Mutating a nanobody against a PucR helix-turn-helix protein

The target is a PucR C-terminal helix-turn-helix domain-containing protein from Actinomycetes.

Target sequence: MLDVATQFNDVGIFDLNDLGLRVAMAGEPELGTLLVQRYLAPVNVQGDFGTELITTLREYFVAERQIARAARKLGIHPNSMRYRLHRFEEIVDVSLEDPKVLTELWWALEYAYVHQNDVRIAVE

Starting nanobody, the binder, numbered sequentially along its chain: EVQLVESGGGLVQAGGSLRLSCAASGFTVSKKHMYWYRQAPGKEREWVAAIYKDGSTGYADSVKGRFTISRDNSKNTVYLQMNSLKPEDTAVYYCNVLLKDSSGRRRDYWGQGTQVTVSS

Here is the predicted structure of the unmutated complex.
């Protein structure tokens, strides 16, 4: 239990019941790797822009998918935020309005965050 | 075969205007997001403007209010109207689209570019 909370780095004083899907995530590294390859690997081949896109998506989820709020935290204008989200959708060929996509993408982002030193090149 | 052909660049005085055209073939511009990028010597290529499938548009902060992207679907052509030009707008301008190639992978396609030079 405590080891799972430490893996996700955000937990601080988390109640273990608040970990939810992260408990499953720790037990399913093959799924985590598959979702990173599906959603993040195509973005990673974009170099520095790919790193910007991944950061943008994380802030988008933190901001409860409110473009203005995420853009403000990133220090960019909402137009640049929209551009980045559209580029992500095109590169991965998904819609950020699809709940299945949002769920799988969140899993990929959380898994990549926990393993951030190992995520850099997952496509090879 | 996908082709993007930019035209309309040239030399212009600061404060002037130019209209760039991107004639596309091999796909339908109204069904894709279309982009303008630019690259100044010694700098990385940067996003300038987008026109999305739904007709909405977006602009980089440095050009917002001065540049307008549009398209003419009957000519399969995207335009960039550039007003109030500054020396900082000097660059090669590229039209861009992301499409699947024959292997099913999504790739960016670029034109050869058109030079815009704004003298002070």
């Amino acid at each position: 239990m405590l080891d799972v909370a430490t893996q996700f780095n955000d937990v601080g004083i988390f109640d273990l019941n608040d970990l939810g899907l992260r408990v499953a995530m720790a037990g399913e590294p093959e799924l985590g790797t598959l979702l990173v390859q599906r959603y993040l690997a195509p973005v990673n081949v974009q170099g520095d822009f790919g790193t910007e896109l991944i950061t943008t998506l994380r802030e988008y989820f933190v901001a409860e998918r409110q473009i203005a709020r995420a853009a403000r935290k990133l220090g960019i204008h909402p137009n640049s935020m929209r551009y980045r989200l559209h580029r992500f959708e095109e590169i991965v060929d998904v819609s950020l309005e699809d709940p299945k996509v949002l769920t799988e993408l969140w899993w990929a982002l959380e898994y990549a965050y926990v393993h951030q030193n190992d995520v850099r090149i997952a496509v090879e | 075969e996908v082709q993007l052909v930019e035209s309309g660049g040239g030399l212009v005085q600061a404060g002037g205007s130019l209209r760039l055209s991107c004639a596309a073939s091999g796909f339908t511009v109204s069904k894709k997001h279309m982009y303008w990028y630019r690259q100044a010597p010694g700098k990385e290529r940067e996003w300038v403007a987008a026109i999305y499938k739904d007709g909405s548009t977006g602009y980089a902060d440095s050009v917002k209010g001065r540049f307008t992207i549009s398209r003419d679907n009957s000519k399969n052509t995207v335009y960039l109207q550039m007003n109030s030009l500054k020396p900082e707008d000097t660059a090669v301008y590229y039209c861009n689209v992301l499409l699947k190639d024959s292997s099913g992978r999504r790739r960016d396609y670029w034109g050869q570019g058109t030079q815009v030079t704004v003298s002070s």

Every structure and every effect on binding here is a computational prediction, not a measurement.

Round 1 makes the mutation Y59W in the binder's CDR2, where the tyrosine only grazes target N79. I'd call Y59W a predicted winner for binding. The larger ring rests against N79, and binder H33 and W47 gain contact with target H86 and S80, respectively. Fuller surface contact probably explains the gain, and the mutation is carried forward.

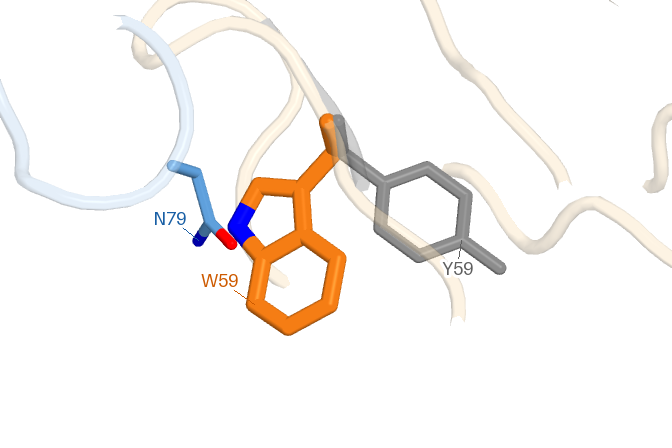
Y59W beside target N79, with the old side chain in gray, the new one in orange and target residues in blue. The close-ups each come from a single predicted structure, whose polar contacts are dashed; the text goes by what most predictions agree on, which may be fewer bonds.

Round 2 tries L98M in CDR3, where the leucine lies against target E90. My read is a large loss in predicted affinity. The binder adopts a different pose, with the methionine against target V94. Methionine is also hydrophobic, but it is unbranched and more flexible, so leucine's shape may matter.

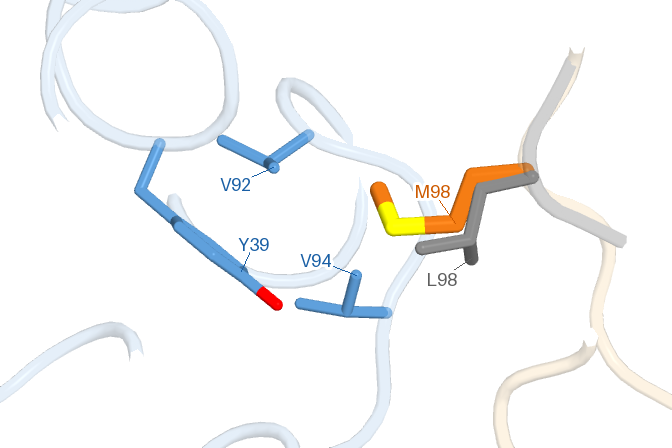
L98M with target Y39, V92 and V94, the old binder laid onto the new pose.

Round 3 replaces the same leucine, next to target E90, through L98Q. The prediction marks this as strongly affinity-reducing. No reliable binding pose emerges, so there are no new contacts to read. A polar amide is plausibly a poor substitute for a compact nonpolar side chain.

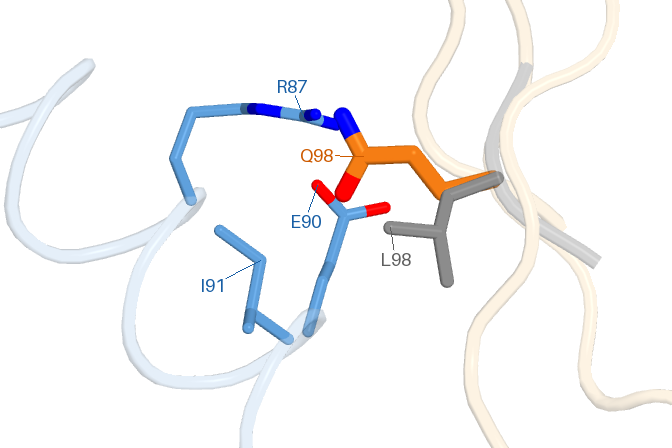
L98Q laid onto the earlier pose, with target R87, E90 and I91.

Round 4 tests Y52N in CDR2, where the tyrosine leans on target H86. The complex is predicted to be far looser than with the best design so far. The binder's placement becomes uncertain, perhaps because asparagine cannot offer the histidine the broad face of an aromatic ring.

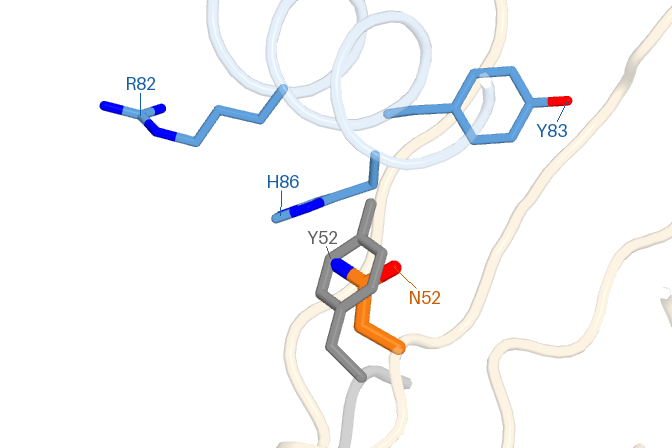
Y52N with target R82, Y83 and H86.

Round 5 combines G58L+R106K. In the binder's CDR2, G58 hardly reaches target N79. In CDR3, R106 hydrogen-bonds to the backbone of target E90 and sits against target D93, forming a salt bridge. With this pair, the best design so far is predicted to be outperformed, and both mutations join Y59W.

The new leucine nestles against target N79, R82 and Y83. The lysine keeps the backbone bond and trades D93 for contact with target I91. Binder W59 gains a backbone hydrogen bond to target N79, and binder D61 a hydrogen bond to target H77, while the H86 and S80 contacts from round 1 disappear. Filling the space beside a glycine is an appealing explanation, but neither mutation can be credited alone.

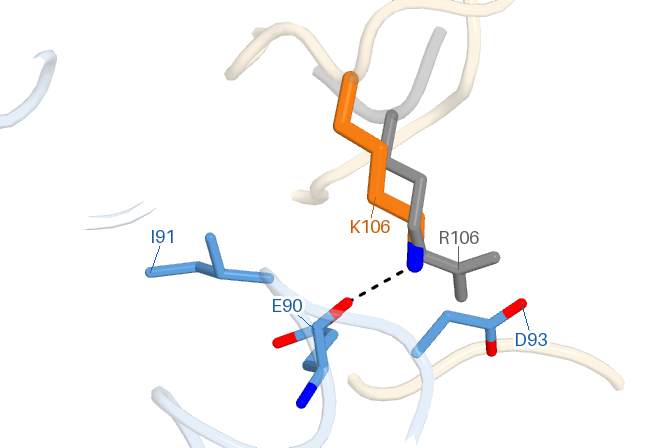
R106K with target E90, I91 and D93.

Round 6 tries Y35D+N96G. Binder Y35, in CDR1, lies against target Y83 and R87 and hydrogen-bonds to target E90, while binder N96, in CDR3, just brushes R87. Predicted affinity is severely compromised. The aspartate only skims Y83, and the glycine makes no stable contact. Losing the ring and putting a negative charge near E90 could both hurt, though the glycine may share the blame.

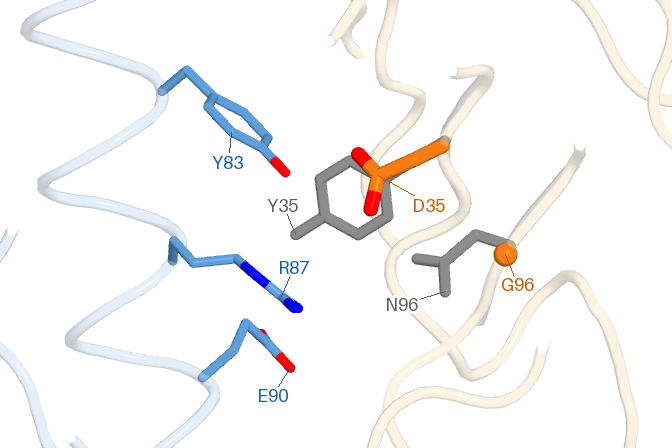
Y35D+N96G with target Y83, R87 and E90.

Round 7 makes Y35V alone, replacing the tyrosine that spans target Y83, R87 and E90. I'd call it a predicted loser for binding. Valine still meets Y83, but the R87 contact and the bond to E90 are gone. It seems too short to cover this stretch of helix, and it has no hydrogen-bonding group.

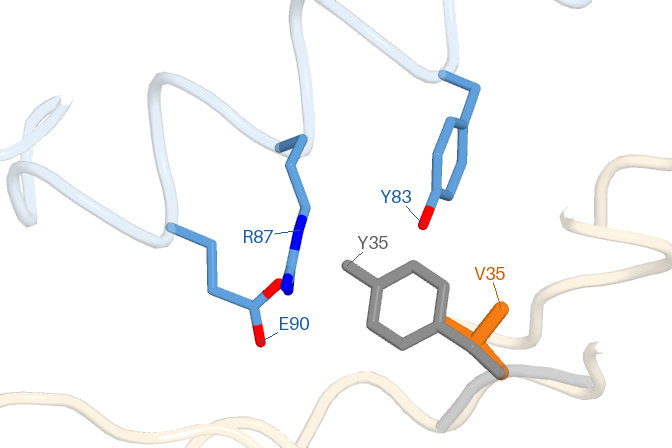
Y35V with target Y83, R87 and E90.

Round 8 pairs H33Q+L98R. Binder H33, in CDR1, touches target E90, and binder L98 now touches both E90 and I91. My read is a steep fall in predicted affinity. The model finds no dependable pose. Arginine might seem a natural partner for E90, but it replaces a nonpolar contact with I91. That fits the earlier results at position 98, although H33Q's part cannot be separated.

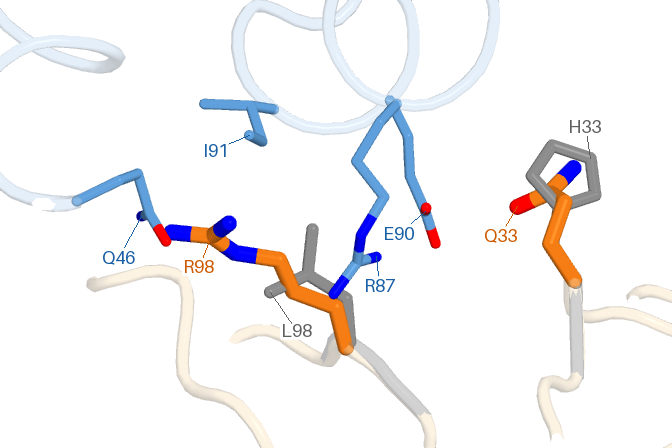
H33Q+L98R laid onto the earlier pose, with target Q46, R87, E90 and I91.

Round 9 tests Y35F+K106P. Binder Y35 contacts target Y83 and R87 and bonds to E90, while binder K106 bonds to the E90 backbone and touches target I91. The pair is predicted to be strongly affinity-reducing. No convincing pose remains. Phenylalanine lacks tyrosine's hydroxyl, while proline cannot donate a hydrogen bond and may reshape CDR3, so either could be responsible.

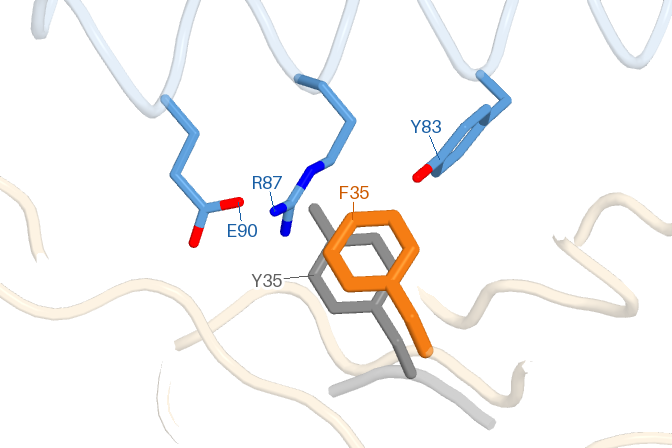
Y35F with target Y83, R87 and E90.

Round 10 tries Y35F+L98I, changing the tyrosine that meets target Y83, R87 and E90 and the leucine that meets E90 and I91. The modelled complex is much looser than with the best design so far. Its geometry is again uncertain. Both swaps look conservative, yet one removes a hydroxyl and the other moves a branch closer to the backbone. Such details may matter around E90, though neither is tested alone.

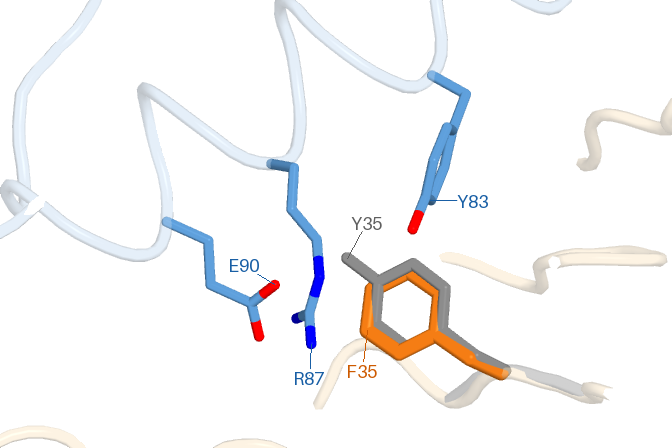
Y35F laid onto the earlier pose, with target Y83, R87 and E90.

Round 11 makes W59N+N96Q. Binder W59 has a backbone hydrogen bond to target N79, and binder N96 lightly touches target R87. This variant is expected to roughly match the best design so far, which stays in place. Both contacts persist. A backbone bond needs no particular side chain, which may explain why the tryptophan, helpful in round 1, can be replaced in this setting.

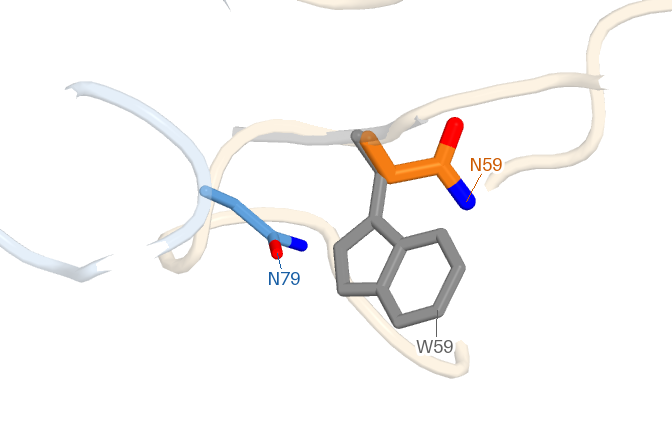
W59N beside target N79.

Round 12 tests Y52T, replacing the binder's ring against target H86. Predicted affinity is compromised. Threonine still touches H86, but binder D61 loses its hydrogen bond to target H77. Taken with Y52N, this suggests that a small polar residue supports this part of the interface less well than tyrosine.

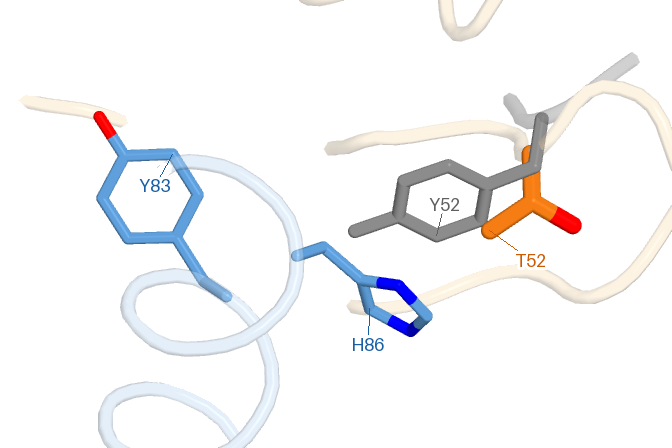
Y52T with target Y83 and H86.

Round 13 tries Y35R, at the tyrosine that lies on target Y83 and R87 and bonds to E90. I'd call this a loser in predicted binding. Arginine keeps both packing contacts and forms a salt bridge with E90, but its positive charge sits close to that of R87. Repulsion may outweigh the bridge, whereas neutral tyrosine can serve both charged neighbors.

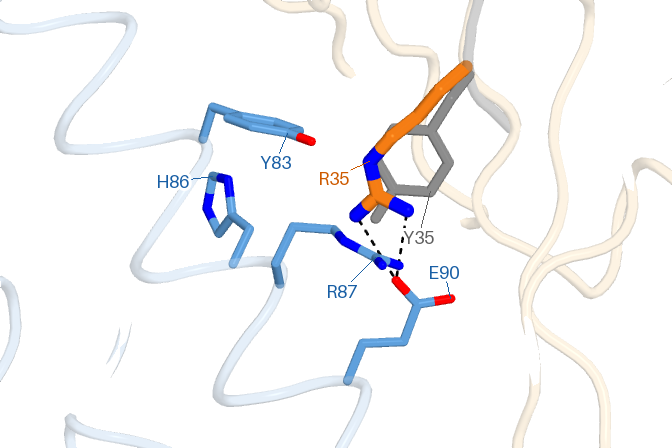
Y35R with target Y83, H86, R87 and E90.

Round 14 makes D108L in CDR3, where the aspartate forms a salt bridge with target R87. My read is a major loss of predicted affinity. The binder has no well-defined placement. Leucine cannot pair with the arginine's charge, so the bridge is probably an important anchor.

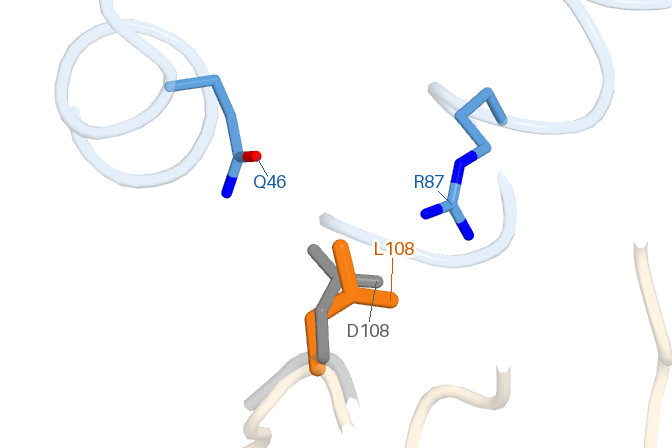
D108L laid onto the earlier pose, with target Q46 and R87.

Round 15 combines L58I+W59R. Binder L58 rests against target N79, R82 and Y83, and binder W59 makes a backbone bond to N79. The prediction labels the pair affinity-reducing. Isoleucine retains R82 and Y83 but loses N79, while arginine preserves the backbone bond. A poorer fit at position 58 is plausible, though the added charge at 59 could also contribute.

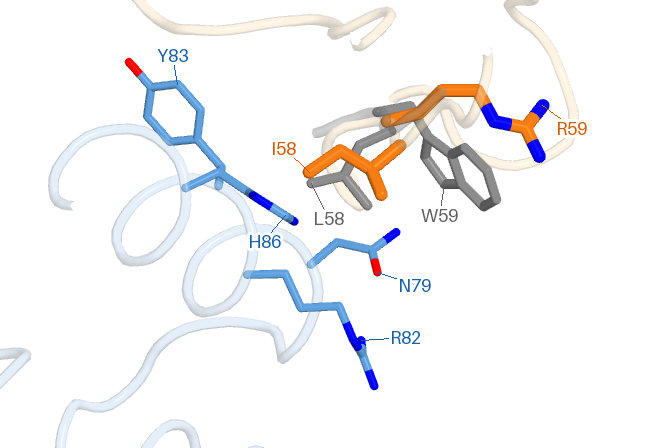
L58I+W59R with target N79, R82, Y83 and H86.

Round 16 tests L98K, at the leucine beside target E90 and I91. The complex is expected to be far looser than with the best design so far. No trustworthy pose is found. As with methionine and glutamine, an unbranched, flexible chain seems unable to stand in for leucine, even with a charge opposite to E90's.

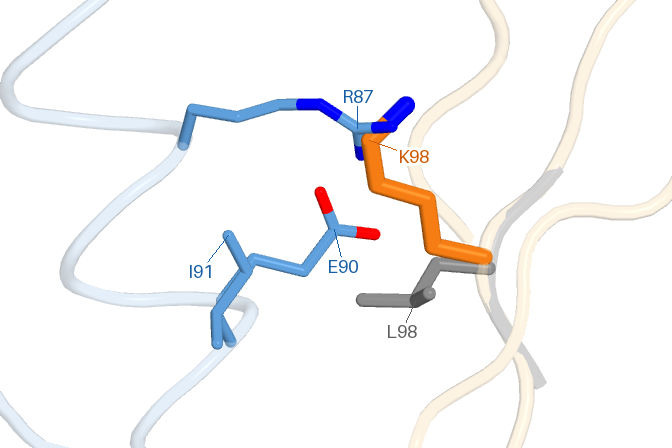
L98K laid onto the earlier pose, with target R87, E90 and I91.

The best design overall comes from round 5 and carries G58L+Y59W+R106K. It is predicted to bind far better than the starting nanobody, with a confidently modelled interface.

Final sequence: EVQLVESGGGLVQAGGSLRLSCAASGFTVSKKHMYWYRQAPGKEREWVAAIYKDGSTLWADSVKGRFTISRDNSKNTVYLQMNSLKPEDTAVYYCNVLLKDSSGRKRDYWGQGTQVTVSS

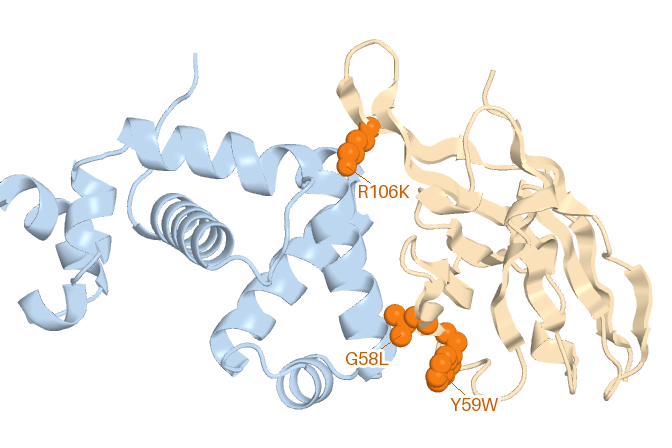
The final complex, with the target in pale blue, the binder in pale orange and the side chains that differ from the start as orange spheres.

The predictions favor a binder that covers the target's helical surface from N79 to I91 with well-fitted side chains. The clearest preferences are leucine at binder position 98 against target E90 and I91, tyrosine at 35 across Y83, R87 and E90, tyrosine at 52 against H86, and aspartate at 108 to pair with R87.

The favored design also has leucine at 58 against target N79, R82 and Y83, and lysine at 106 bonding to the E90 backbone, though their separate contributions are unknown. Position 59 bonds to N79 through its backbone and appears more tolerant. Binder H33 touches target E90, and in the framework Y37 and W47 meet target Y83 while D61 bonds to target H77, but none of these is tested alone.

The predictions argue against shrinking the tyrosines at 35 and 52, removing the charge at 108, or replacing L98, even with another hydrophobic residue. They also discourage adding positive charge at 35 or 98 simply because target E90 is near.